Researcher: How does a nanobody grip a surface where hydrophobic side chains sit among charges and exposed backbone? The target is a bacterial ArsR family transcriptional regulator.

Target sequence: MEFDSAISAFSALSQETRLQALRLLVKKGPGGLSAGALAEALGVSAPTMSFHLKELANAGLVLSRKTGRSVIYAADYAGVRALVDFLLADCCQGDPRLCGPYVIKEKQETAV

Starting nanobody: EVQLVESGGGLVQAGGSLRLSCVASGITISDLFLAWYRQPPGNERDWVATIYLDLTDYADSVKGRFTVSRDNAKNTLYLQMNSLEPEDTATYYCWDMRRNIWGQGTLVTVSS

Co-folded model of the target and the binder:
């Protein structure tokens, strides 16, 4: 993840409604929630929620899809992980107590 | 170049089963945020299922009848469709949500 992308992501999260929305979407899972469902859950208007979700999408933190006439948002888990990995990329001076469970790992590409 | 190619569509009687495949090339499928969509004749594309890692979610209309799975060794996403109904007639697409890449689709026709 590039430095400018990290700045954009943190700027998008530096707002109460956007941070709450991302946390709800992360908890919901890949199925996601509509802007209306998020607006109801967070006590904001639908237009306000849609604006915040577009800010999160532009920052690479959420993805959207159409289902019928609704737009469903889900957390971009790879984008969220990349942001955490950006913060911790140089953390491991060989001491896992500093980085904890967020140590970057190479993934196995072949699995049965 | 990243490509997704669907196959396995065909004509099936109501109550029957069919398994669709989506083969990825140019990318490793294990980390993809993937979805199945379907487009009934004369209608818009409609969400069917989503998979990220081992996390799956399904549209209510297919829950309990359709199952998404992944074979990382074959770089392939599957959609197992059981208890098929005429309303399931559609062209089925796989979609890489992060890259916004669609397959070309495979037609499923369910006759009564």
């Amino acid at each position: 993840m590039e430095f400018d992308s990290a700045i954009s992501a943190f700027s998008a999260l530096s707002q109460e409604t956007r941070l709450q929305a991302l946390r709800l979407l992360v908890k919901k899972g890949p199925g996601g929630l509509s802007a209306g469902a998020l607006a109801e859950a967070l006590g904001v208007s639908a237009p306000t929620m849609s604006f915040h979700l577009k800010e999160l999408a532009n920052a690479g933190l959420v993805l959207s899809r159409k289902t019928g006439r609704s737009v469903i948002y889900a957390a971009d888990y790879a984008g969220v992980r990349a942001l955490v990995d950006f913060l911790l990329a140089d953390c491991c001076q060989g001491d896992p107590r500093l980085c904890g469970p967020y140590v970057i790992k190479e993934k196995q590409e072949t699995a049965v | 170049e990243v490509q997704l190619v669907e196959s396995g569509g065909g004509l099936v009687q109501a109550g029957g089963s069919l398994r669709l495949s989506c083969v990825a090339s140019g990318i490793t499928i294990s980390d993809l945020f993937l979805a199945w969509y379907r487009q009934p004749p004369g209608n818009e594309r409609d969400w069917v299922a989503t998979i990220y890692l081992d996390l799956t979610d399904y549209a209510d209309s297919v829950k309990g009848r359709f199952t998404v799975s992944r074979d990382n060794a074959k770089n392939t996403l599957y959609l197992q469709m059981n208890s098929l109904e005429p309303e399931d007639t559609a062209t089925y697409y796989c979609w890489d949500m992060r890259r916004n890449i669609w397959g070309q689709g495979t037609l499923v026709t369910v006759s009564s």

Modeller: It has to cover the nonpolar parts while finding partners for the polar ones. All structures and binding effects here are computed, not measured. Numbering runs sequentially along each chain, not by an antibody scheme.

Initially, the binder's Phe33, Tyr52, Leu55 and Met97 cover a patch around target Pro30, Leu63 and Tyr77. Binder Arg98 forms a salt bridge with target Asp76, and framework Tyr37 hydrogen-bonds to the backbone of target Lys66. Each trial mutates the baseline, the best nanobody so far.

Researcher: What happens with Asp31 to Glu in CDR1 and Trp95 to Phe in CDR3?

Modeller: The variant is inferior by the score and has no reliable pose. Trp95 lies against target Arg65, while Asp31 has no steady contact. Neither mutation can be blamed individually.

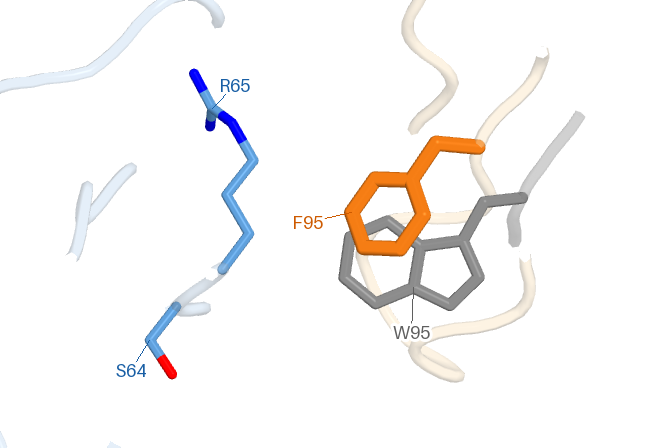
Trp95 to Phe near target Ser64 and Arg65, with the old side chain gray, the new orange and target residues blue. Throughout, dashed lines are the polar contacts of just the one model drawn; the text goes by what most predictions agree on, which may be fewer bonds.

Researcher: And Ser30 to Arg, Thr56 to Ala and Asn100 to Lys, one in each CDR?

Modeller: That combination is superior by the score and becomes the baseline. None of these positions touches the target consistently, before or after, and Arg98 loses its packing against target Asp76. The contacts leave the gain unexplained.

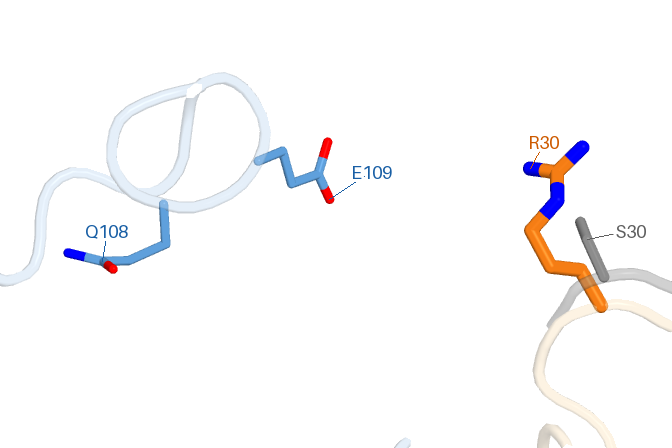
Ser30 to Arg, with target Gln108 and Glu109.

Researcher: What about Leu55 to Val in CDR2?

Modeller: By the score it is superior, so it stays. Valine still meets target Pro30, and binder Asp57 gains a hydrogen bond to the backbone of target Gly31. The shorter side chain may let the two loops settle closer.

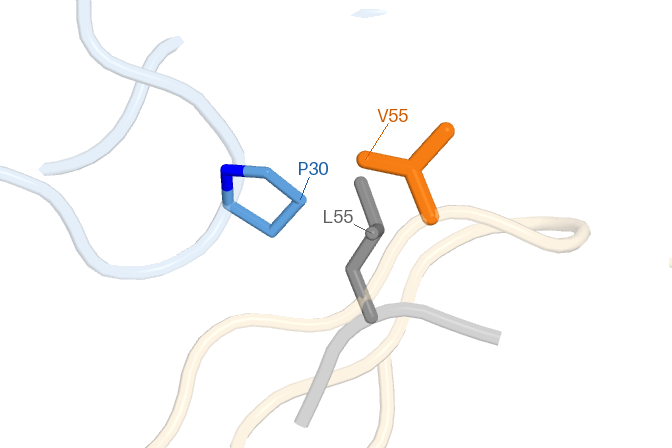
Leu55 to Val beside target Pro30.

Researcher: Thr50 to Gly, Tyr52 to Lys and Arg98 to Glu?

Modeller: Far inferior by the score, with no dependable placement. In the baseline, Thr50 touches target Pro30, and Tyr52 touches target Tyr77 and Ala78. Glu98 would put a negative charge opposite target Asp76, which is one plausible cause among three.

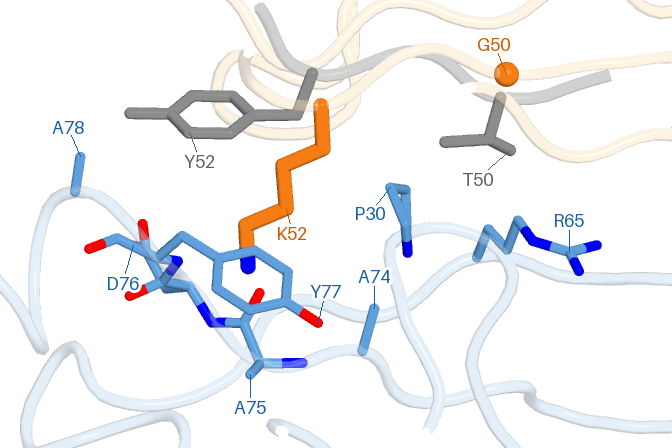
Tyr52 to Lys and Thr50 to Gly, overlaid on the baseline pose near target Pro30 and Tyr77.

Researcher: Suppose Leu53 to Glu in CDR2 accompanies Trp95 to Phe.

Modeller: This pair is superior by the score, and both carry forward. Position 53 has no steady contact either way, and the smaller ring at 95 gives up target Arg65. That tryptophan contact appears dispensable here, though the source of the gain is unclear.

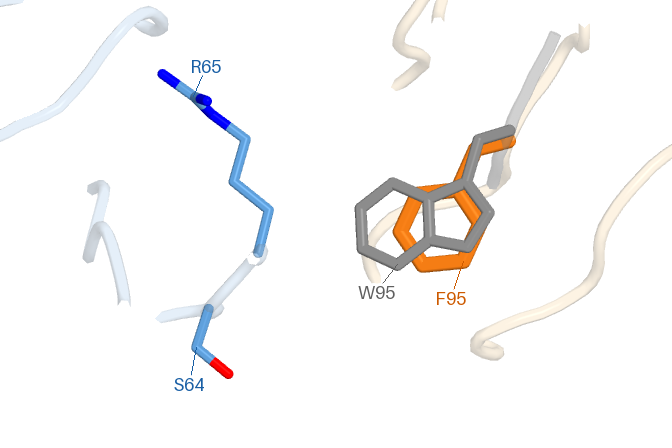
Trp95 to Phe, with target Ser64 and Arg65.

Researcher: How do Phe33 to Arg and Asp57 to Pro fare?

Modeller: They are far inferior by the score, and the docking becomes uncertain. Phe33 spans target Pro30, Leu63 and Tyr77, a poor setting for a charge. Proline also lacks the polar groups with which Asp57 could bond to target Gly31. Either could matter.

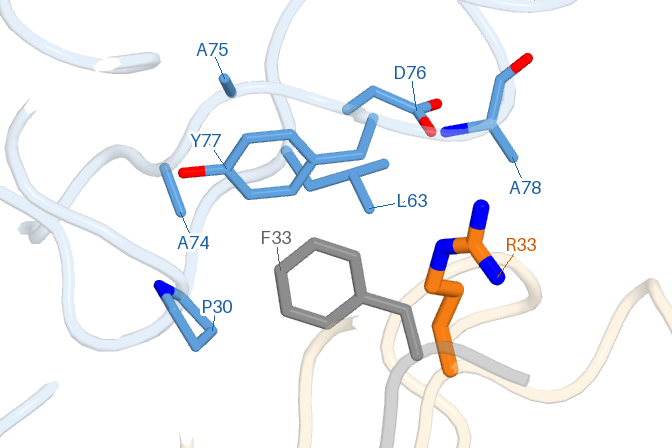
Phe33 to Arg, overlaid on the baseline pose near target Pro30, Leu63 and Tyr77.

Researcher: Thr50 to Arg with Tyr52 to Ile?

Modeller: The score rates this far inferior, and no trustworthy pose emerges. Arginine may crowd target Pro30, where threonine fits. Isoleucine lacks the ring and hydroxyl of Tyr52, which in this baseline packs against target Tyr77 and hydrogen-bonds to the backbone of target Ala78.

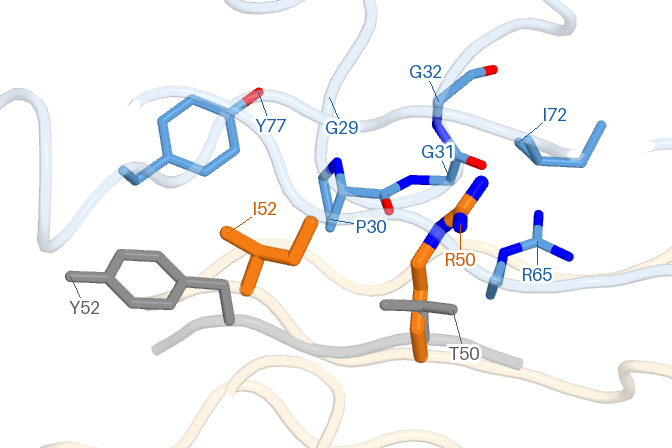
Tyr52 to Ile and Thr50 to Arg, overlaid on the baseline pose near target Pro30, Arg65 and Tyr77.

Researcher: What of Asp57 to Tyr, Arg98 to Ala and Lys100 to Asn?

Modeller: Together they are far inferior by the score, without a credible complex. Three polar links are at stake: Asp57 to target Gly31, Arg98 to target Asp76, and a hydrogen bond that Lys100 now makes to the backbone of target Ser64. Their shares cannot be separated.

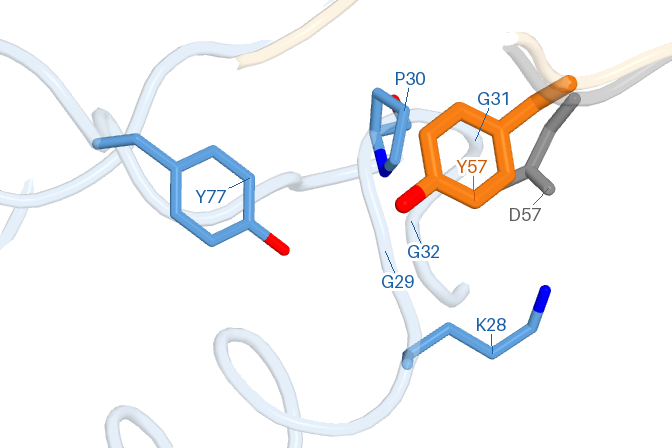
Asp57 to Tyr, overlaid on the baseline pose near target Pro30 and Gly31.

Researcher: Thr50 to Pro and Arg98 to Leu?

Modeller: Far inferior by the score, leaving the pose unresolved. Leucine might preserve Arg98's packing against target Leu63, but cannot form the salt bridge. Proline could also distort the binder's backbone beside target Pro30.

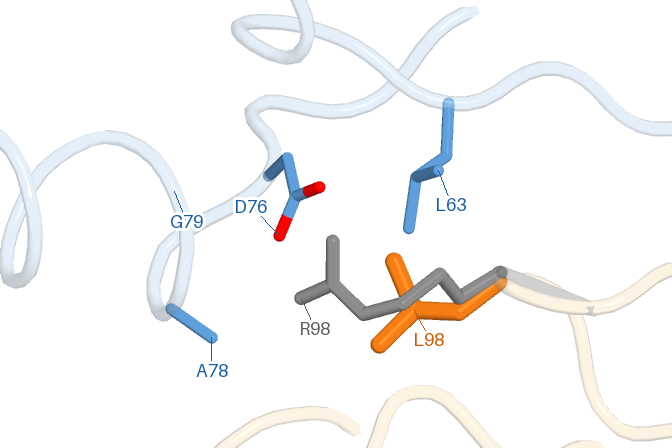
Arg98 to Leu, overlaid on the baseline pose near target Leu63 and Asp76.

Researcher: And Asp54 to Glu in CDR2?

Modeller: It is about level by the score, so the baseline stands. The charge is conserved, and neither side chain engages the target steadily.

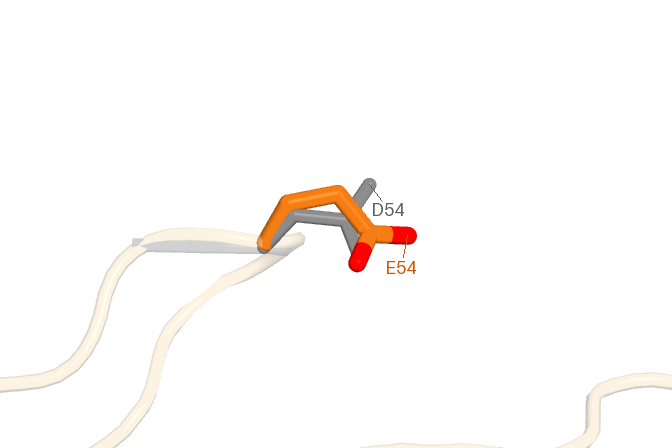
Asp54 to Glu, with the old binder laid onto the new pose and no target residue close enough to draw.

Researcher: How about Phe33 to Met, Thr50 to Leu and Val55 to Ala?

Modeller: By the score, the trio is far inferior. All three keep their target partners and Leu50 adds target Arg65, but the pose shifts. Binder Asp31 gains a salt bridge with target Arg81, and binder Asp46 bonds to the backbone of target Gly68. Meanwhile Tyr37 loses its bond to target Lys66, and Trp47 and Tyr52 each lose a contact. Hydrophobicity alone seems insufficient without the matching shape.

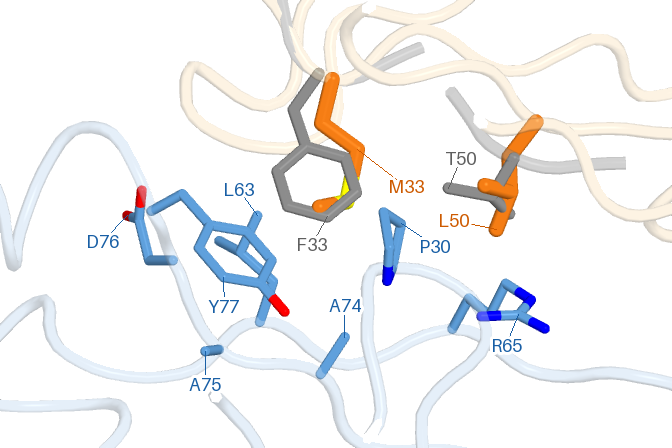
Phe33 to Met and Thr50 to Leu near target Pro30, Leu63, Arg65 and Tyr77.

Researcher: Phe33 to Tyr, Tyr52 to Leu and Asp57 to Pro?

Modeller: These are far inferior by the score, with no convincing pose. Tyr33 keeps a ring but brings a hydroxyl to the nonpolar patch. The other mutations threaten the hydrogen bonds to target Ala78 and Gly31, so tyrosine's own effect is unknown.

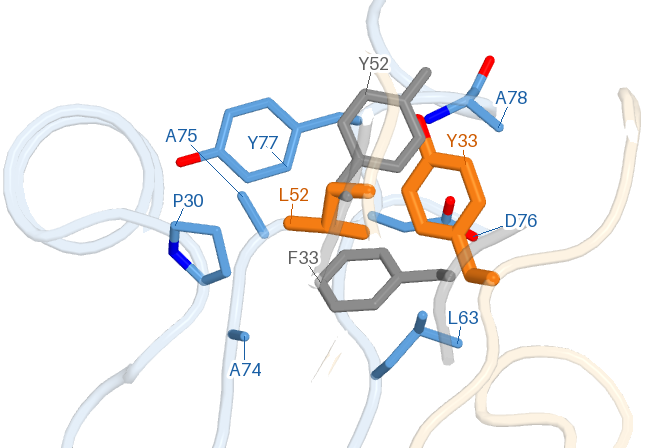
Phe33 to Tyr and Tyr52 to Leu near target Pro30, Leu63 and Tyr77.

Researcher: What about Asp31 to Leu, Tyr52 to Ile and Met97 to Val?

Modeller: The result is far inferior by the score and cannot be placed confidently. Asp31 has no stable partner, but Met97 in CDR3 reaches target Leu63 and Arg65, perhaps too far for valine. The ring against target Tyr77 also disappears.

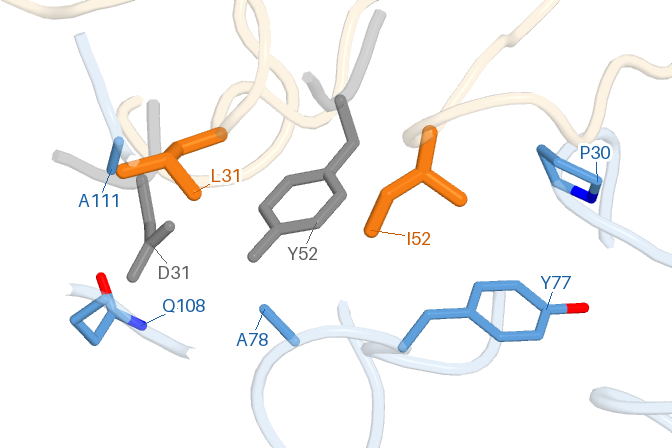
Tyr52 to Ile and Asp31 to Leu, with target Pro30, Tyr77 and Ala78.

Researcher: Lys100 to Ser alone?

Modeller: That is far inferior by the score. The hydrogen bond to the backbone of target Ser64 vanishes, and nothing steady replaces it. Lysine's long arm probably reaches a strand that serine cannot.

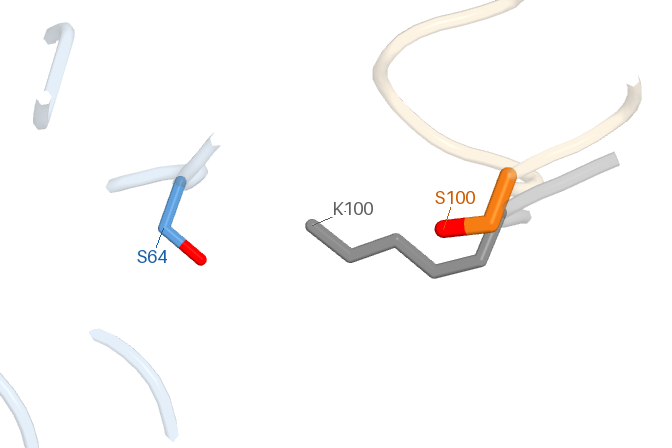
Lys100 to Ser near target Ser64.

Researcher: And Ala56 to Tyr?

Modeller: This single mutation is far inferior by the score, and confidence in the pose collapses. Alanine only grazes target Pro30. A bulky ring may crowd that loop or disturb CDR2.

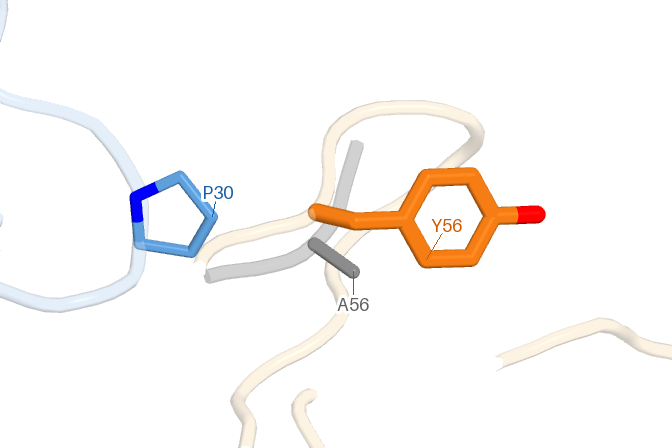
Ala56 to Tyr near target Pro30.

Researcher: Thr28 to Asp and Ile29 to Val in CDR1?

Modeller: The pair is superior by the score and joins the baseline. Neither position has a lasting target contact, before or after, and Tyr52 stops packing against target Ala78. The contacts offer no explanation.

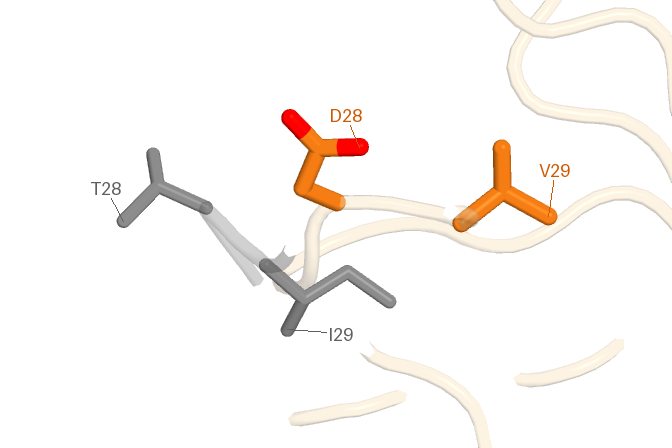
Thr28 to Asp and Ile29 to Val, with the old binder laid onto the new pose and no target residue close enough to draw.

Researcher: What do Phe33 to Ala and Thr50 to Pro do?

Modeller: They leave the design far inferior by the score and its placement doubtful. Both positions touch target Pro30, and Phe33 also covers target Leu63, Ala74 and Tyr77. Alanine would probably leave a gap, though proline may contribute.

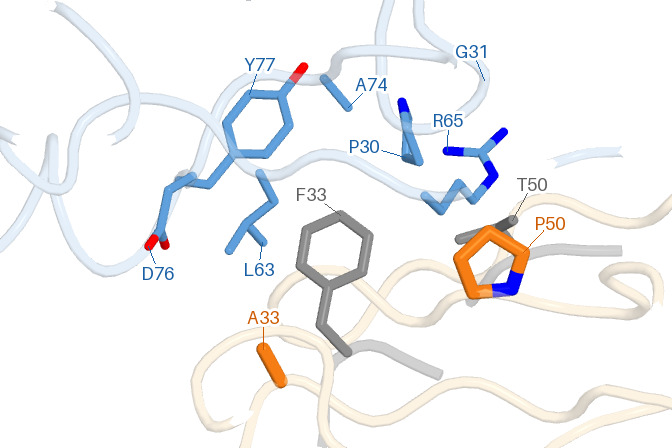
Phe33 to Ala and Thr50 to Pro near target Pro30, Leu63, Ala74 and Tyr77.

Researcher: Phe33 to Asp by itself?

Modeller: Far inferior by the score, with no reliable pose. This isolates position 33. Aspartate removes the ring and would bury a charge against the same hydrophobic patch, both likely costs.

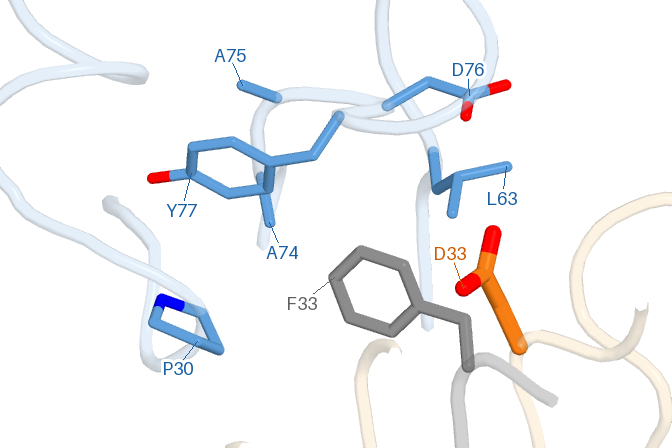
Phe33 to Asp near target Pro30, Leu63, Ala74 and Tyr77.

Researcher: Thr50 to Ser, Tyr52 to Ile and Asp57 to Leu?

Modeller: The score marks them far inferior, and the complex is uncertain. Serine offers target Pro30 less surface, isoleucine offers target Tyr77 no ring, and leucine's side chain cannot hydrogen-bond to target Gly31. The losses may compound.

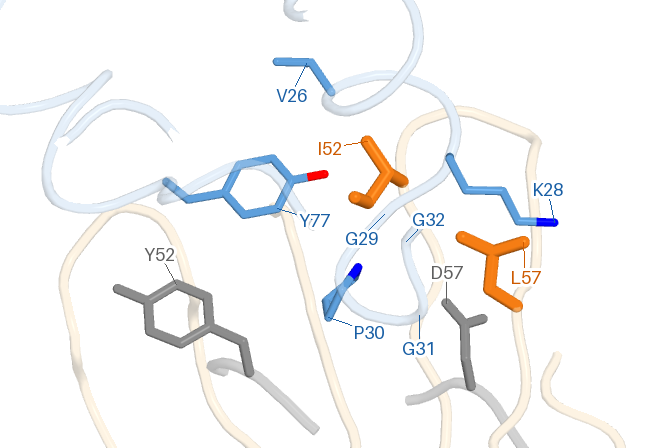
Asp57 to Leu and Tyr52 to Ile near target Pro30, Gly31 and Tyr77.

Researcher: Which design is best overall?

Modeller: The one carrying Asp28, Val29, Arg30, Glu53, Val55, Ala56, Phe95 and Lys100. It is far superior to the start by the score, with a confident predicted interface.

Final nanobody: EVQLVESGGGLVQAGGSLRLSCVASGIDVRDLFLAWYRQPPGNERDWVATIYEDVADYADSVKGRFTVSRDNAKNTLYLQMNSLEPEDTATYYCFDMRRKIWGQGTLVTVSS

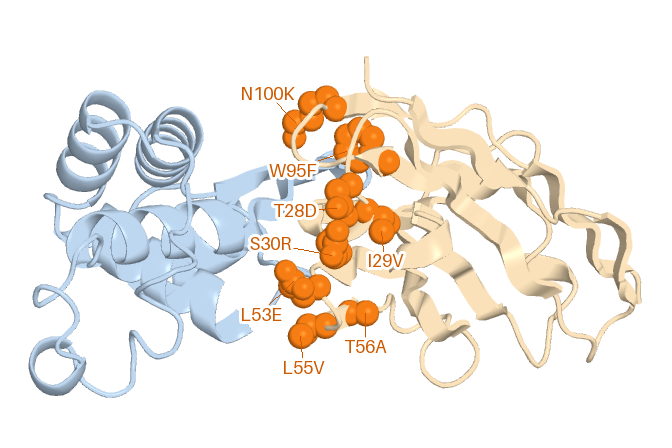
The final complex, target pale blue and binder pale orange, with side chains that differ from the start as orange spheres.

Researcher: What does this target want from a binder?

Modeller: The predictions favor a closely fitted hydrophobic center. Binder Phe33 covers target Pro30, Leu63, Ala74 and Tyr77. Compact Thr50 and Val55 meet target Pro30, aromatic Tyr52 meets target Tyr77, and flexible Met97 spans target Leu63 and Arg65, which framework Trp47 also touches.

Around that center they favor polar links: binder Arg98 with target Asp76, Lys100 with target Ser64, and Asp57 and Tyr37 with the backbone of target Gly31 and Lys66, respectively.

Single mutations support binder positions 33, 55, 56 and 100, whereas the case for 50, 52, 57, 97 and 98 rests on combined changes. The predictions argue against charge at 33, a bulky ring at 56, shortening Lys100 and, less directly, giving up the salt bridge at 98.